Student: A tryptophan stands out at this site, on a loop with a second one beside it. The target is a DUF6980 family protein from Nocardia cyriacigeorgica, possibly just one domain, and the binder is a nanobody.

Target: MSKLPHGCEDMSVAVTSEDFPIEYDKQFREYGLRILDGGSSILTISFCPFCGAPLPESKRDAWFDALDALGLEPGDPDIPDDMLTDAWWAGEESGPA

Starting nanobody: QVQLQESGGGLVQAGGSLRLSCVASGRTLSNSLTVWFRQAPGKERKFVAAILFGVTNYAESVKGRFTISRDNAKNTVHLQMNSLKPEDTAVYYCHSEFLSDGSNYWGKGTQVTVSS

Tutor: That is target Trp88. The site runs from its loop, among several acidic residues, to a helical stretch carrying Ala66, Ala69 and Leu70. Numbering is sequential along each chain, with no antibody scheme. All structures and outcomes here are computed, not measured.

Student: What happens on changing the binder's asparagine 31 to arginine? It sits in CDR1 and only grazes target Trp88 and Gly91.

Tutor: It brings a predicted gain and becomes the best design so far. Arg31 forms a salt bridge with target Asp82 and hydrogen-bonds to the backbone of Ala87. Its length probably lets it reach partners that asparagine cannot.

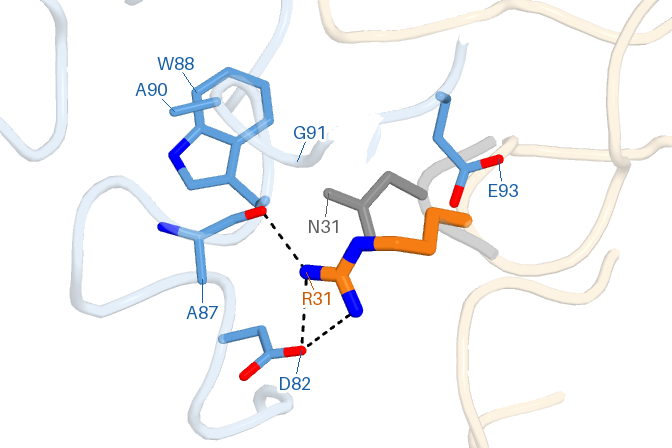
Asparagine 31 to arginine near target Asp82, Ala87 and Trp88, with the old side chain gray, the new one orange and target residues blue. In every panel, a dashed line is a polar contact in that particular model; the description keeps to bonds found in a majority of the models.

Student: And glycine 102 to tryptophan, in CDR3, where the glycine brushes target Lys59?

Tutor: The predicted loss is large, and the binder has no reliable placement. The loop may lack room for the ring, or need glycine's flexibility.

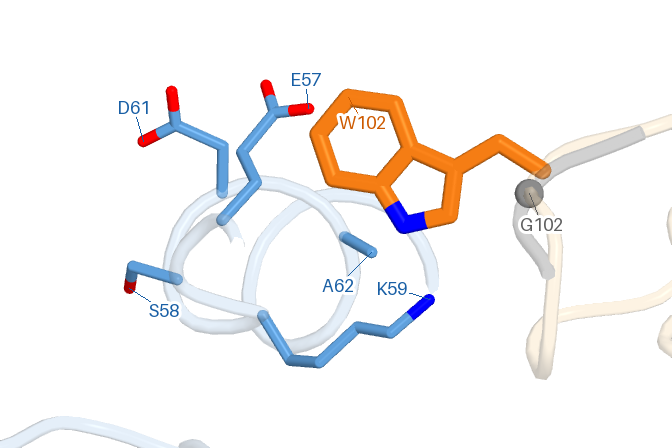
Glycine 102 to tryptophan near target Lys59, Asp61 and Ala62.

Student: In CDR2, the binder's ring at 53 rests against target Pro80, Asp82 and Trp88. What about phenylalanine 53 to aspartate?

Tutor: A large predicted loss, with no trustworthy pose. The change likely removes nonpolar packing while putting a negative charge beside Asp82.

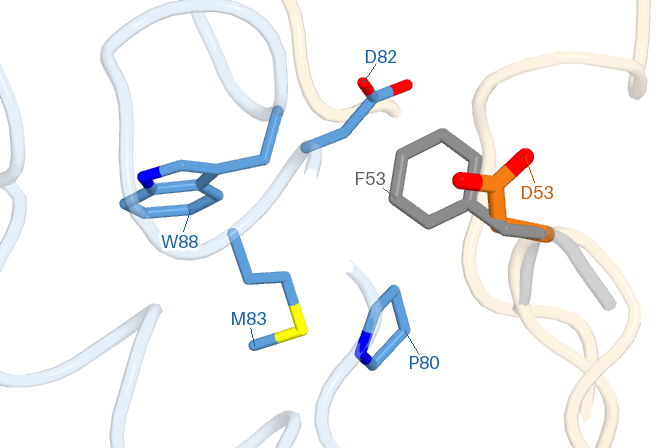
Phenylalanine 53 to aspartate, laid onto the earlier design's pose, with target Pro80, Asp82, Met83 and Trp88.

Student: How does asparagine 57 to alanine fare? That CDR2 residue hydrogen-bonds to the backbone of target Ala69 and lies against Leu70.

Tutor: It suffers a large predicted loss, and its position on the target becomes uncertain. Alanine's side chain cannot make that hydrogen bond, which may anchor this edge of the interface.

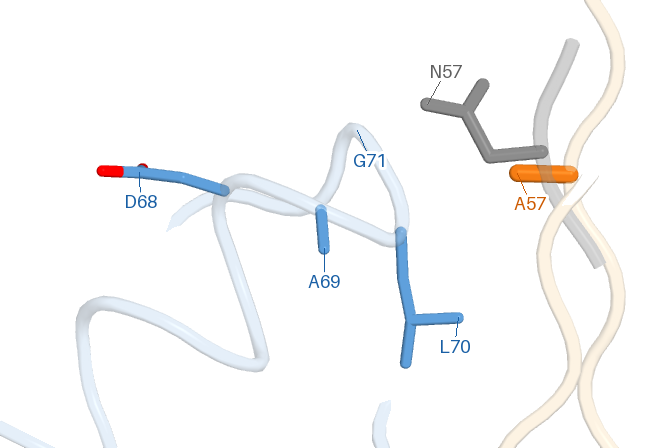
Asparagine 57 to alanine beside target Ala69 and Leu70.

Student: What of arginine 31 to histidine, where the arginine engages target Asp82 and the Ala87 backbone?

Tutor: Predicted binding is essentially unchanged, so arginine stays. His31 keeps the Ala87 hydrogen bond and trades the salt bridge for packing against target Gly91 and Glu92. The shared hydrogen bond may matter more than the charge.

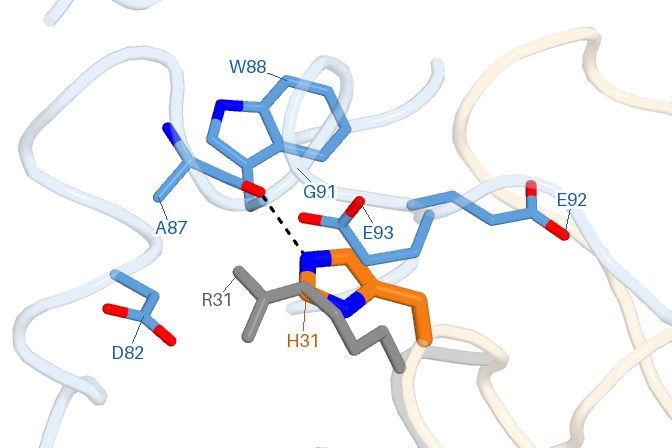
Arginine 31 to histidine among target Asp82, Ala87, Gly91 and Glu92.

Student: And arginine 27 to leucine in CDR1? That arginine pairs with target Glu92 in the starting design, but has no stable contact in the best design so far.

Tutor: The result is a predicted loss. Leu27 finds no steady partner either, and binder Arg31 loses its salt bridge to Asp82. Perhaps a positive charge helps near this acidic region even without a fixed partner.

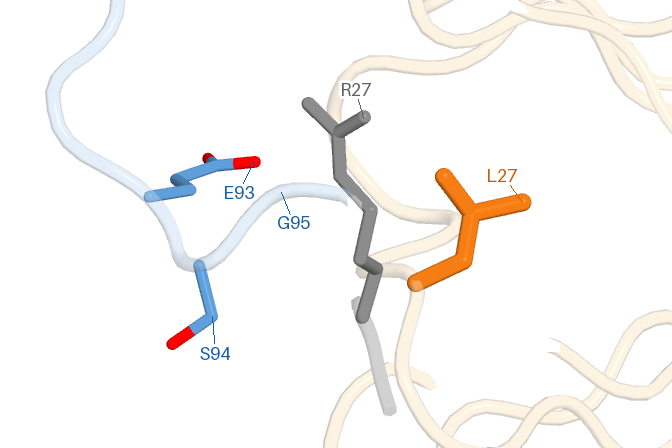
Arginine 27 to leucine near target Glu93, Ser94 and Gly95.

Student: In CDR3, binder Leu99 leans on target Trp88, and its backbone hydrogen-bonds to Lys59. What does leucine 99 to methionine do?

Tutor: There is no real predicted difference, and leucine is kept. Met99 preserves those contacts and also reaches target Trp89, but one flexible nonpolar chain seems about as good as the other.

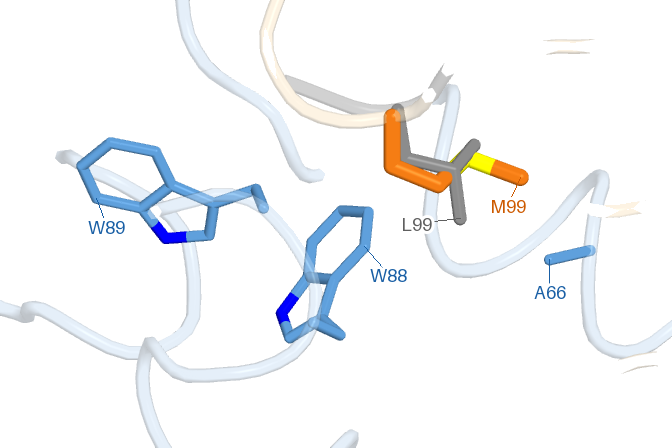
Leucine 99 to methionine with target Ala66, Trp88 and Trp89.

Student: What about arginine 27 to methionine, again replacing a residue without a steady contact?

Tutor: This variant shows a predicted loss. Met27 just skims target Gly95. Leucine and methionine both remove the charge, which supports an electrostatic explanation, though the contacts alone don't establish it.

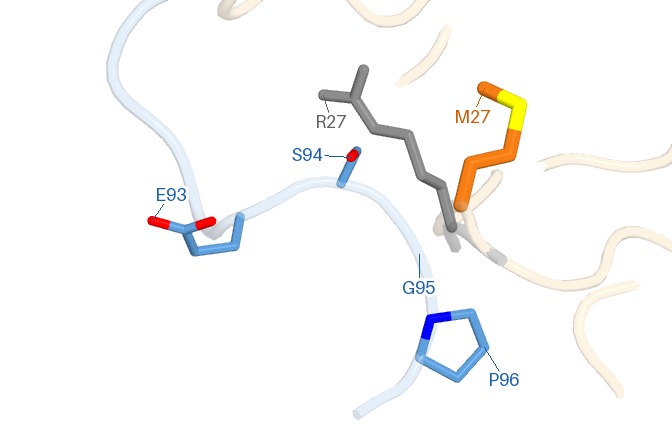
Arginine 27 to methionine near target Glu93, Gly95 and Pro96.

Student: Binder Leu33, in CDR1, sits against target Ala66 and Ala69. How does leucine 33 to histidine turn out?

Tutor: It gives a large predicted loss, without a dependable pose. Those alanine methyl groups probably suit an aliphatic neighbor and offer little to a polar ring.

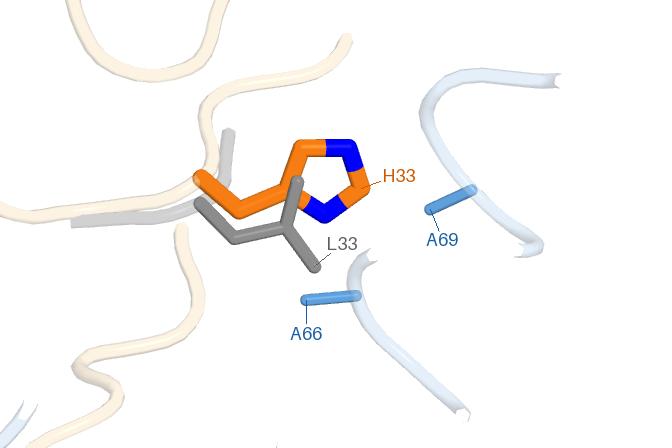
Leucine 33 to histidine facing target Ala66 and Ala69.

Student: And glycine 26 to isoleucine, at a CDR1 position with no lasting target contact?

Tutor: The prediction holds about level, so glycine remains. Ile26 makes no stable contact either. Elsewhere, binder Phe53 picks up target Met83, without an evident benefit.

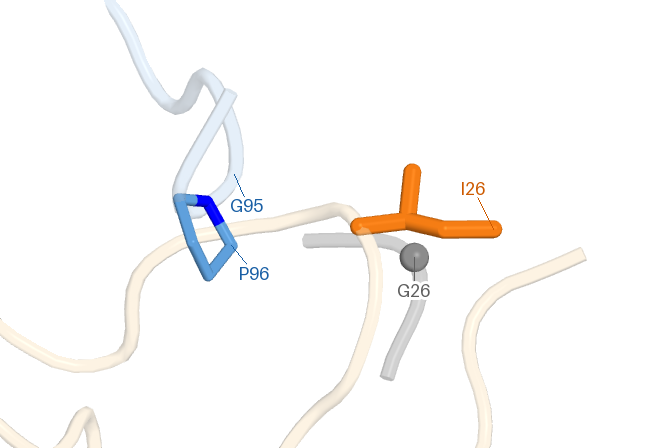
Glycine 26 to isoleucine near target Gly95 and Pro96.

Student: What about glycine 54 to aspartate together with valine 55 to alanine, in CDR2? The glycine has no steady contact, and the valine touches target Leu70 and Pro80.

Tutor: Together they yield a predicted gain, and both enter the best design so far. Asp54 has no steady partner, while Ala55 keeps the valine's contacts. Binder Leu52 and Phe53 now meet target Met83, though Arg31 loses its salt bridge and binder Ala50 leaves target Ala69. The loop may settle differently, but neither change can be credited alone.

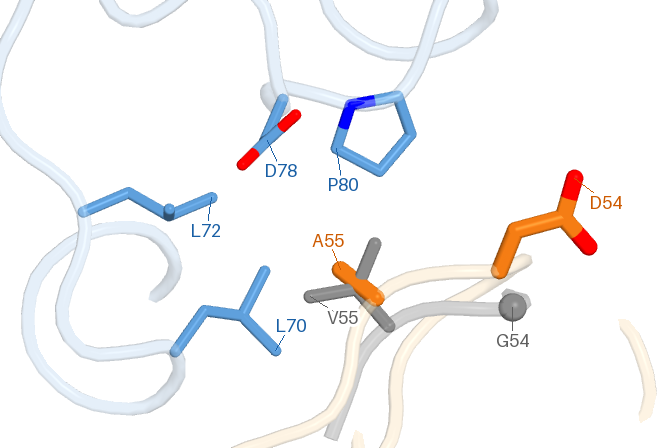
Glycine 54 to aspartate and valine 55 to alanine near target Leu70, Asp78 and Pro80.

Student: Suppose we combine leucine 52 to arginine with leucine 99 to arginine. The first leucine contacts target Leu70 and Met83; the second contacts Trp88 and, through its backbone, Lys59.

Tutor: A large predicted loss follows, and no convincing pose emerges. Both changes put charge against nonpolar surfaces, a likely cost, but their effects cannot be separated.

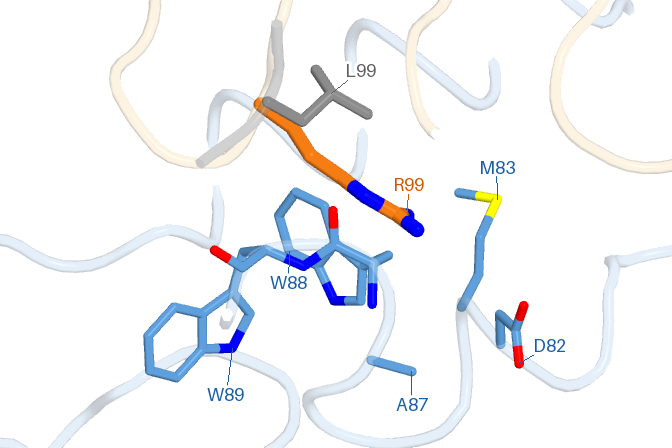
Leucine 99 to arginine, laid onto the earlier design's pose, with target Asp82, Trp88 and Trp89.

Student: And leucine 99 to phenylalanine, starting from those same Trp88 and Lys59 contacts?

Tutor: That is a predicted gain, and it is carried forward. Phe99 keeps the backbone hydrogen bond and packs against target Ala62, Ala66, Trp88 and Trp89, while binder Arg31 regains its salt bridge. The broad, rigid ring probably fills the space between helix and tryptophans better than leucine or methionine.

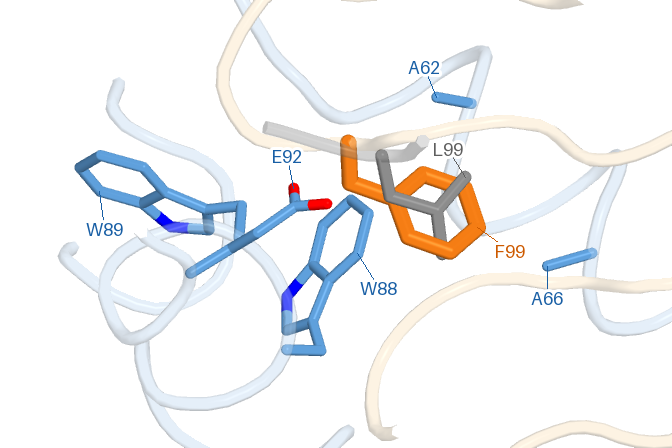
Leucine 99 to phenylalanine among target Ala62, Ala66, Trp88 and Trp89.

Student: Binder Phe53 now touches target Pro80, Asp82, Met83 and Trp88. What comes of phenylalanine 53 to arginine?

Tutor: It comes out as a predicted loss. Arg53 keeps Pro80 and forms a salt bridge with Asp82, and binder Ala50 returns to target Ala69. But the Met83 and Trp88 packing disappears, and the charge pair apparently cannot replace it.

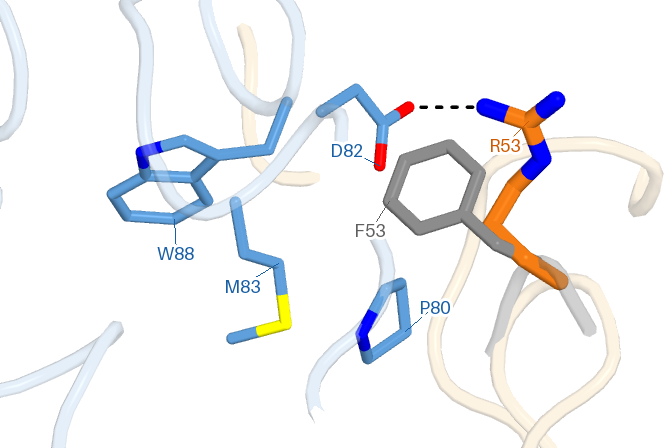
Phenylalanine 53 to arginine with target Pro80, Asp82, Met83 and Trp88.

Student: What about glycine 26 to threonine, now that the glycine lightly touches target Pro96?

Tutor: Neither a predicted gain nor a loss emerges, and glycine stays. Thr26 only grazes target Gly95 and Pro96. As with isoleucine, the side chain seems too peripheral to matter.

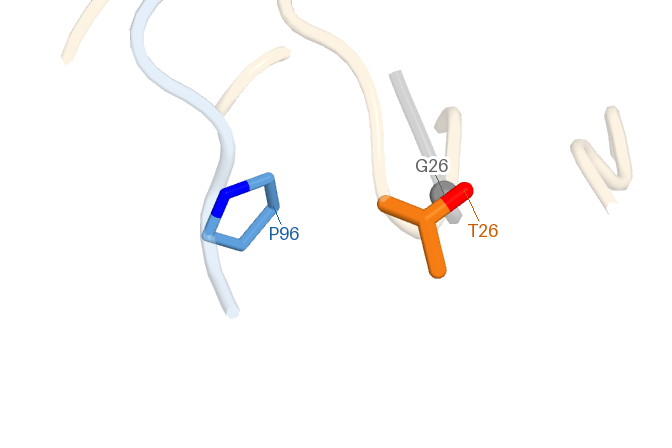
Glycine 26 to threonine near target Pro96.

Student: And phenylalanine 53 to valine, replacing the ring that lies against target Pro80, Asp82, Met83 and Trp88?

Tutor: Here the predicted loss is large. Val53 retains only Pro80. Being nonpolar is apparently not enough: alongside aspartate and arginine, this suggests the position needs a broad ring that reaches Trp88.

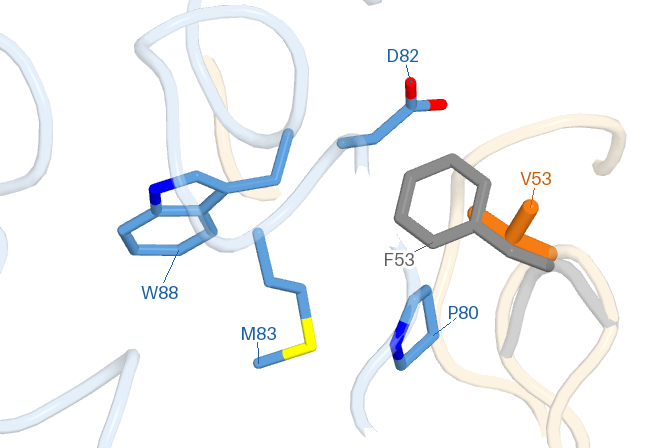
Phenylalanine 53 to valine with target Pro80, Asp82, Met83 and Trp88.

Student: Which design is best overall?

Tutor: The one combining asparagine 31 to arginine, glycine 54 to aspartate, valine 55 to alanine and leucine 99 to phenylalanine. It shows a large predicted gain over the start, and its interface is modelled with confidence.

Final nanobody: QVQLQESGGGLVQAGGSLRLSCVASGRTLSRSLTVWFRQAPGKERKFVAAILFDATNYAESVKGRFTISRDNAKNTVHLQMNSLKPEDTAVYYCHSEFFSDGSNYWGKGTQVTVSS

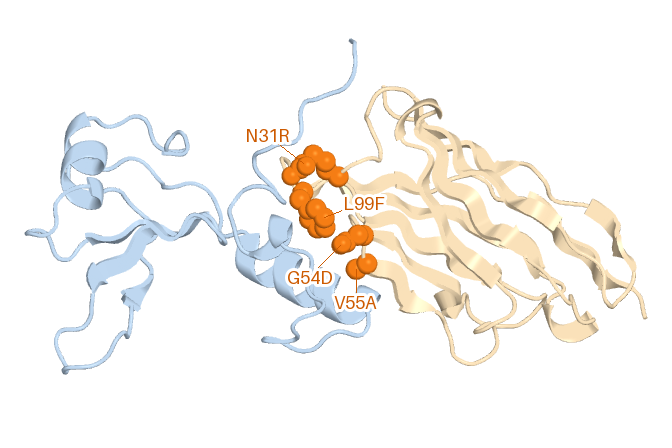
The final complex, with the target pale blue, the binder pale orange and the side chains that differ from the start as orange spheres.

Student: So what does this target want from a binder?

Tutor: The predictions favor aromatic rings at binder positions 53 and 99, both against target Trp88, with Phe53 also covering Pro80 and Met83, and Phe99 reaching Trp89 and the helix. Nonpolar Leu33 suits target Ala66 and Ala69, while Leu52 and Ala55 cover Leu70, with Ala55 supported only in combination with Asp54.

Around that core, they favor hydrogen bonds from binder Asn57 to the Ala69 backbone, from arginine or histidine at 31 to the Ala87 backbone, and from the backbone of binder 99 and Ser100 to Lys59. They also favor Arg27, which pairs with target Glu92 in the final design, while position 26 looks tolerant.

They argue against shrinking or charging binder 53, putting a polar ring at 33, trimming Asn57, neutralizing 27, placing a bulky residue at 102, or putting arginines at 52 and 99 together.